Researcher: The target is a bacterial Dabb family protein: MIQHVVVWKFKEGTEDLQNQFVEGLKGLVGQIDGIRSLHVGRNENPNETYDVSLVMEFDNMEDLSSYANDPRHLAVAKIAKENAEVRACVDFTI

The starting minibinder is: SRAEHDRITREVKAEMSGELKRRQAEVIEEFAETGDPELFKERAFAVLSEVLNKFTAILRARGVPASNSVYDAIFDMYDYVQDLIEYVIKLAQ

Here is the predicted structure of the unmutated complex.
């Protein structure tokens, strides 16, 4: 079981786009086969500086790769591509 | 090295972009026969997904890690297809 963990820092003033990004990612569940679970949200801790994080589960790296390259995901991911300053990602097995 | 990985990424991207353009021309020919813009969109994105999966599989096999260069290449190909779909559908209206 692959855990896909991502953290983003967005440009200042992009709160509405961050909300659109989070809701867009949630909307992919049930559309893209292979997403076993998704937890995504905006940072609630004012003492931390990153803005959005997700944890997703996939059966294997092939399913993760298929999700990552799916045009429905890319349409949503474009929000972060254009508005995030930092993206950090770790993919690990449990 | 990073410079070597970026060079490999550019080479594979150029090859995949050529394949993408050739296959999109076939999808446009299908659209000319069907006249169905929703089918055209589905087919164009299906081809993109196949090319992107091939792109990332080749890079992984050659030991090229995910990087900003790889991410940029993926979105360049996505943007090309999105722009193509919008243009072709606009002409059909």
């Amino acid at each position: 079981m692959i855990q896909h963990v991502v953290v983003w820092k967005f440009k200042e003033g992009t709160e509405d786009l961050q909300n659109q990004f989070v809701e867009g990612l949630k909307g992919l569940v049930g559309q893209i086969d292979g997403i076993r679970s998704l937890h995504v949200g905006r940072n609630e801790n004012p003492n931390e500086t990153y803005d959005v994080s997700l944890v997703m589960e996939f059966d294997n790296m092939e399913d993760l790769s298929s999700y990552a390259n799916d045009p429905r995901h890319l349409a949503v991911a474009k929000i972060a591509k254009e508005n995030a300053e930092v993206r950090a990602c770790v993919d690990f097995t449990i | 090295s990073r410079a070597e990985h970026d060079r490999i990424t550019r080479e594979v991207k150029a090859e995949m972009s050529g394949e993408l353009k050739r296959r999109q021309a076939e999808v446009i020919e299908e659209f000319a026969e069907t006249g169905d813009p929703e089918l055209f969109k589905e087919r164009a994105f299906a081809v993109l997904s196949e090319v992107l999966n091939k792109f990332t599989a080749i890079l992984r096999a050659r030991g090229v890690p995910a990087s900003n260069s790889v991410y940029d290449a993926i979105f360049d190909m996505y943007d090309y297809v999105q722009d193509l779909i919008e243009y072709v559908i606009k002409l059909a209206q």

Modeller: All structures and binding outcomes here are computed predictions, not measurements.

Researcher: Binder Y78 rests against target P71, L74 and A75. Would the swap Y78T likely compromise the binder's hold?

Modeller: Yes, a large loss is predicted. Threonine reaches only target L74, probably being too short to cover the ring's nonpolar patch.

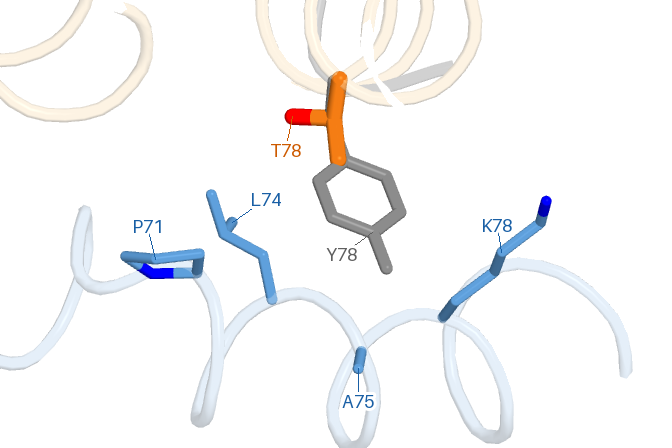
Binder swap Y78T, old side chain gray and new orange, with target P71, L74, A75 and K78 in blue. Dashes in these pictures mark polar contacts in a single prediction; only those that persist from model to model count as bonds in the text.

Researcher: Binder S49 lies against target P71. Is S49A expected to bind better or worse?

Modeller: Better; predicted binding improves, making this the incumbent, the design that subsequent swaps build on. Alanine keeps the contact, and its methyl group may suit proline's nonpolar ring better than a hydroxyl does.

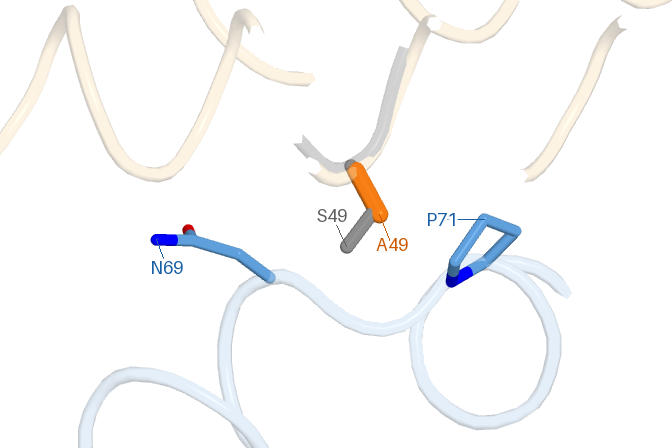
S49A beside target N69 and P71.

Researcher: Binder N68 has no steady partner, while Y71 leans on target K81. Is the predicted effect of N68E+Y71D positive, negative or null?

Modeller: Positive in the prediction, so both carry forward. Each acid only grazes target K81. Their negative charge may complement the lysine, but neither swap can be credited alone.

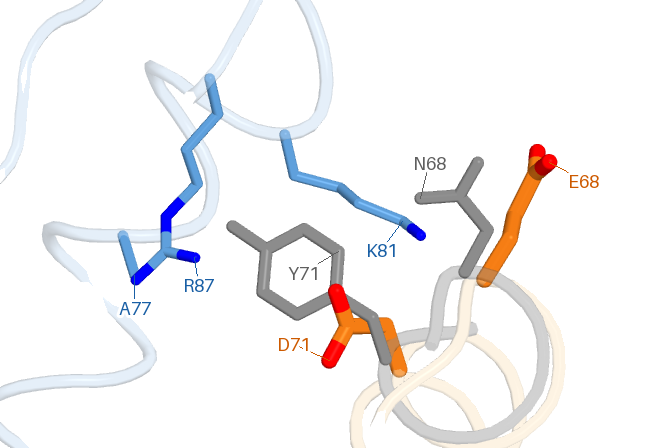
N68E+Y71D near target A77, K81 and R87.

Researcher: Binder I74 meets target L74, and binder Y78 covers target P71, L74 and A75. Any penalty from I74M+Y78Q?

Modeller: Yes, a large predicted penalty. Methionine shifts to target N69. Glutamine keeps target P71 and L74 and hydrogen-bonds to the proline's backbone, but loses A75. That bond apparently cannot replace the lost nonpolar packing.

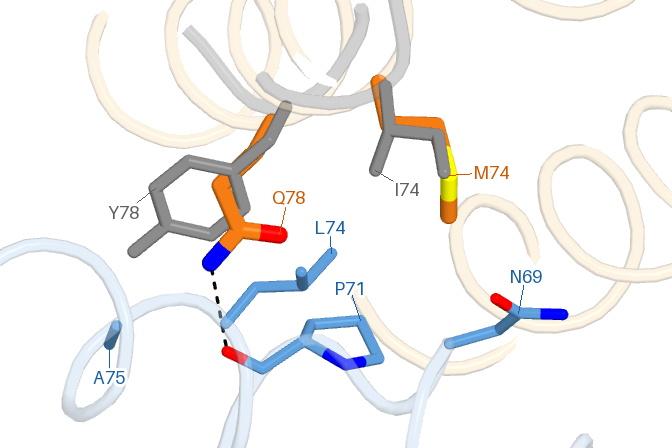
I74M+Y78Q with target N69, P71, L74 and A75.

Researcher: Binder E68 grazes target K81, and binder F75 spans target L74, A77, K78 and K81. Tell me whether E68K+F75H affects binding.

Modeller: It seems to: predicted binding weakens sharply. The new lysine has no steady partner, and histidine retains only target K81. Lost hydrophobic coverage and the charge reversal could both contribute.

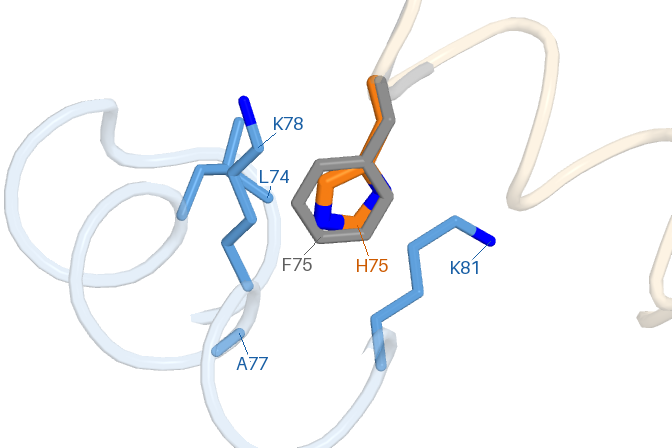
F75H facing target L74, A77, K78 and K81.

Researcher: Binder A49 touches target P71, and binder I74 touches target L74. Does A49I+I74S push affinity up or down, in your opinion?

Modeller: Far down, as modelled. Isoleucine contacts target D70 and P71, while serine makes no lasting contact. Crowding at binder position 49, a gap at 74, or both may be responsible.

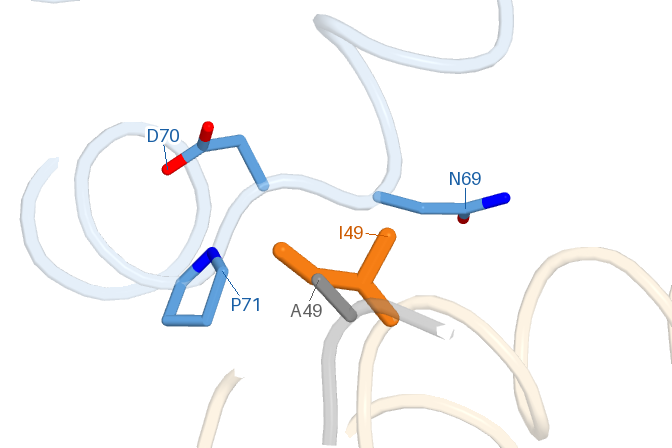
A49I beside target N69, D70 and P71.

Researcher: Binder L52 sits against target N69. Would L52Y likely loosen the hold?

Modeller: Yes, the predicted hold is much weaker. Tyrosine reaches target N69 and L74, but binder Y78 loses target P71, suggesting that the added bulk disturbs neighbouring packing.

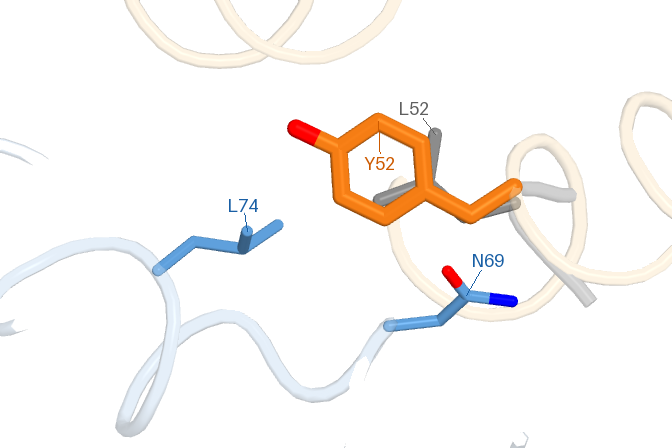
L52Y with target N69 and L74.

Researcher: I'm deciding whether to order A49Q+F75I. The old residues touch target P71 and the patch from L74 to K81, respectively. Better or worse than the incumbent?

Modeller: Much worse; computed binding drops steeply. Glutamine hydrogen-bonds to target S66 and contacts N69, D70 and P71, but isoleucine only skims target L74 and K78, and binder L48 loses target P71. The new bonds probably cannot offset the lost packing.

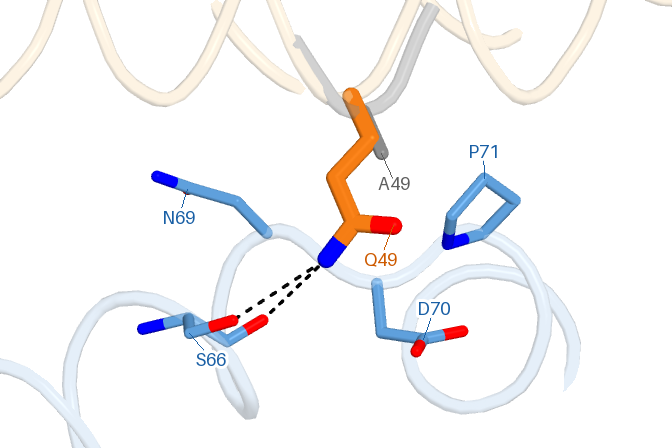
A49Q among target S66, N69, D70 and P71.

Researcher: Binder Y78 still covers target P71, L74 and A75. Is the effect of Y78F positive, negative or null?

Modeller: About null in the prediction, so the incumbent stays. Phenylalanine keeps the same partners, suggesting that the ring matters and the hydroxyl is dispensable.

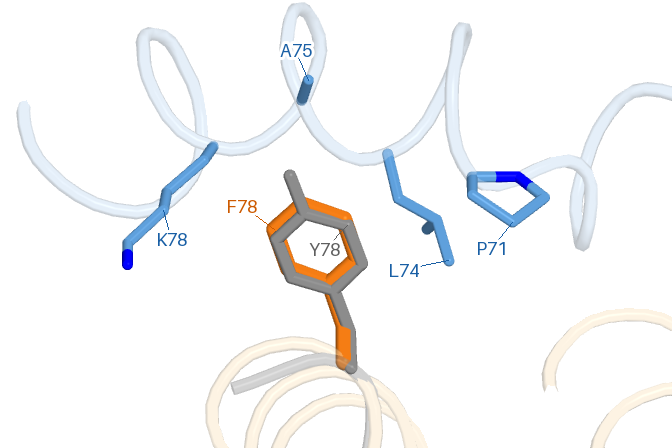
Y78F facing target P71, L74, A75 and K78.

Researcher: Binder I74 nestles against target L74. Any binding penalty from I74N?

Modeller: Yes, a heavy predicted one. Asparagine leaves target L74 and merely brushes N69. This step isolates binder position 74, which appears to need a hydrophobic side chain against the leucine.

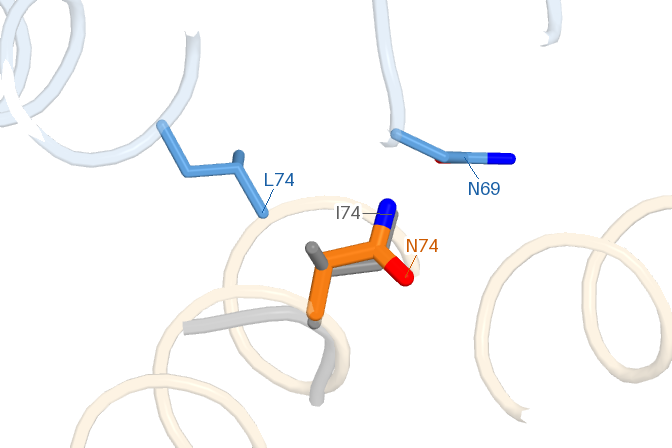
I74N near target N69 and L74.

Researcher: Binder L48 touches target P71, and binder F75 covers target L74, A77, K78 and K81. Tell me whether L48T+F75L affects binding.

Modeller: It seems to: modelled binding weakens greatly. Threonine keeps target P71, but binder A49 loses it, and the new leucine misses target A77. Smaller side chains probably fill the interface less well, despite a new salt bridge from binder E68 to target K81.

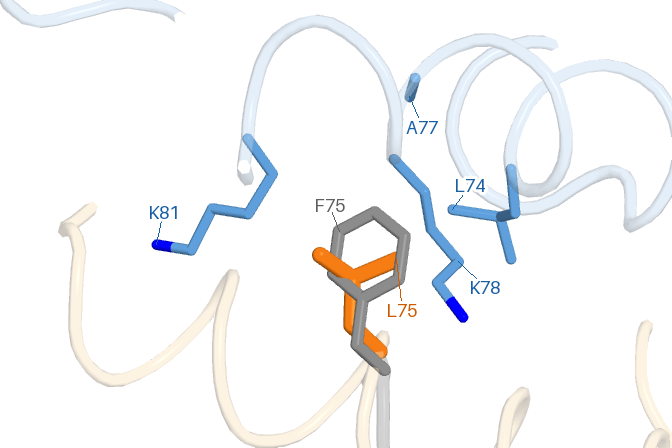
F75L with target L74, A77, K78 and K81.

Researcher: Binder Y78 lies over target P71, L74 and A75, and binder D79 forms a salt bridge with target K78. Would you expect Y78F+D79E to push affinity up or down?

Modeller: Neither, by the prediction, so the incumbent stands. The ring contacts and salt bridge persist. The longer acid seems tolerated, although it approaches the like-charged target E82.

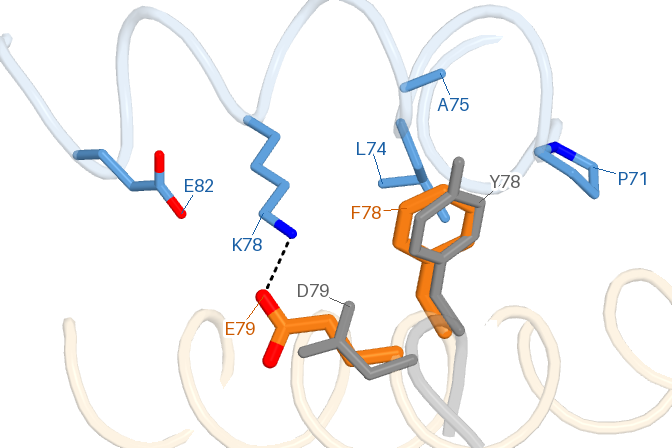
Y78F+D79E alongside target P71, L74, A75, K78 and E82.

Researcher: Binder N53 hydrogen-bonds to target N69. Would N53H likely compromise the hold?

Modeller: Yes, a weaker hold is predicted. Histidine loses the bond and scarcely meets target N69, perhaps because its ring cannot place a polar atom where the amide does.

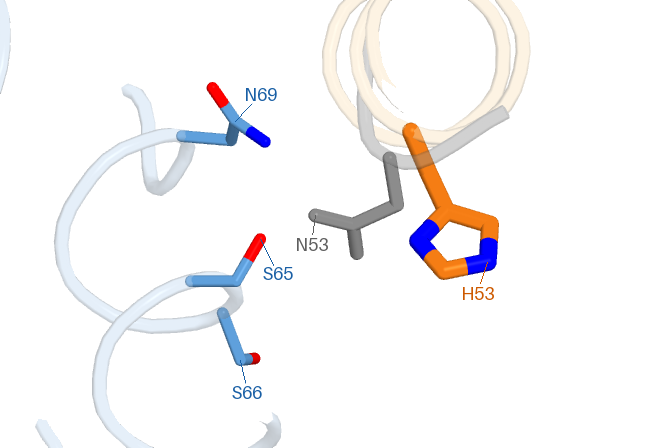
N53H near target S65, S66 and N69.

Researcher: Binder F75 and Y78 together cover the target surface from P71 to K81. Does F75M+Y78F bind better or worse than the incumbent?

Modeller: Worse; predicted binding drops. Binder F78 preserves the tyrosine's contacts, while methionine keeps target K78 and K81 but loses L74 and A77. Since Y78F alone changes little, F75M is the likely cause.

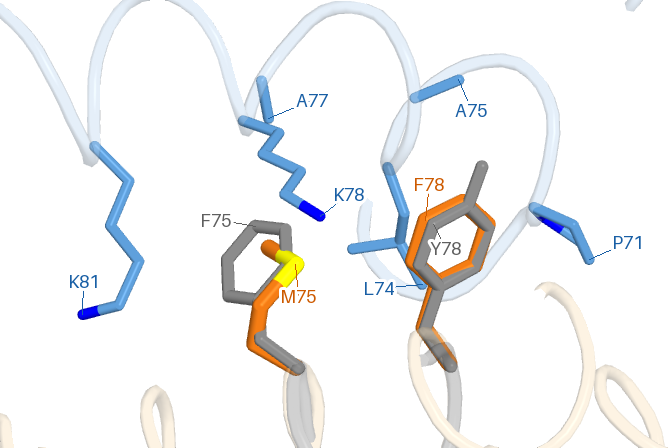
F75M+Y78F across target P71, L74, A75, A77, K78 and K81.

Researcher: Binder F45 rests on target P71. Is the effect of F45N positive, negative or null?

Modeller: Positive for computed affinity, and it joins the incumbent. Asparagine also rests on target P71, so the contacts do not explain the gain.

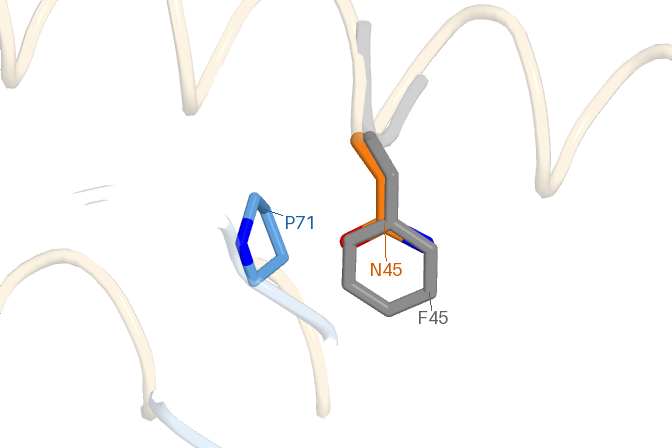
F45N beside target P71.

Researcher: Binder T56 hydrogen-bonds to target N69, and binder D79 pairs with target K78. Any penalty from T56L+D79I?

Modeller: Yes, a severe one is predicted. Leucine only brushes target S65 and N69, while isoleucine touches target K78 without a salt bridge. Either lost polar interaction could account for it.

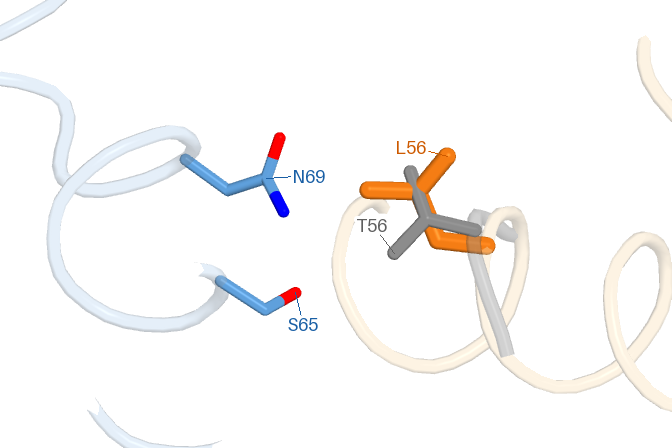
T56L with target S65 and N69.

Researcher: In the incumbent, T56 bonds to target N69, and binder D71 now forms a salt bridge with target K81. Tell me whether T56N+D71I affects binding.

Modeller: It seems to: predicted binding falls a long way. Asparagine still hydrogen-bonds to target N69, whereas isoleucine meets K81 with no charge to offer. The lost salt bridge is a plausible cause, though this step does not separate the swaps.

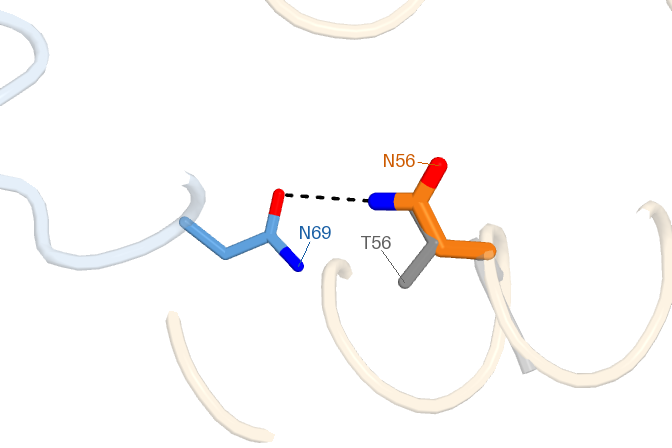
T56N beside target N69.

Researcher: Binder L52, in the second helix, contacts target N69. I'd welcome your opinion on whether L52P pushes affinity up or down.

Modeller: Far down, in the prediction. The variant cannot be placed reliably on the target, so its contacts are unknown. Proline lacks a backbone NH and probably disrupts that helix.

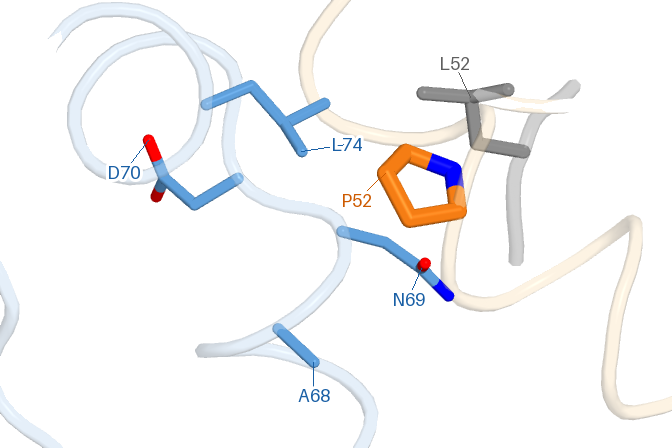
L52P overlaid on the incumbent's pose, with target A68, N69, D70 and L74.

Researcher: Which design ranks best overall?

Modeller: The one carrying F45N+S49A+N68E+Y71D, predicted to bind far better than the start: SRAEHDRITREVKAEMSGELKRRQAEVIEEFAETGDPELFKERANAVLAEVLNKFTAILRARGVPASESVDDAIFDMYDYVQDLIEYVIKLAQ

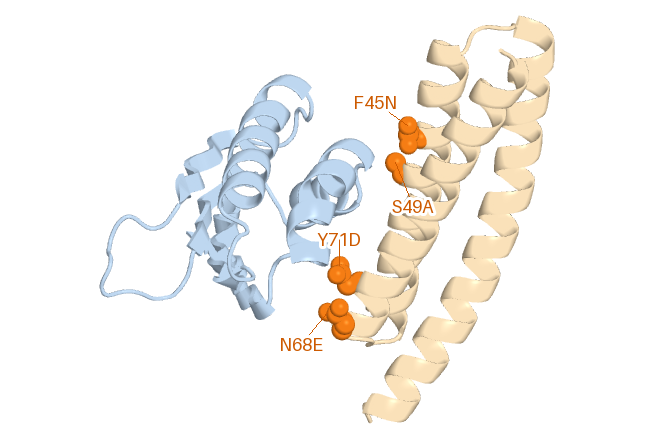
The final complex, target pale blue and binder pale orange, with side chains that differ from the start as orange spheres.

Researcher: What does this target want from a binder?

Modeller: The predictions favor a hydrophobic centre on the binder's third helix: I74 against target L74, binder F75 across target L74, A77, K78 and K81, and tyrosine or phenylalanine at binder position 78 over target P71, L74 and A75. Acids border it, with binder D71 and D72 pairing with target K81, and aspartate or glutamate at binder position 79 pairing with target K78.

On the binder's second helix, they favor N45, L48 and a small A49 around target P71. Binder L52 rests against target N69, which hydrogen-bonds with binder N53 and T56, while binder R60 bonds to target S65.

They disfavor giving up the binder's aromatic packing at 75 or 78, a polar residue at 74, histidine at 53, and tyrosine or proline at 52. Bulk at 49 and removing the acid at 71 or 79 also look risky, though that evidence comes only from paired swaps.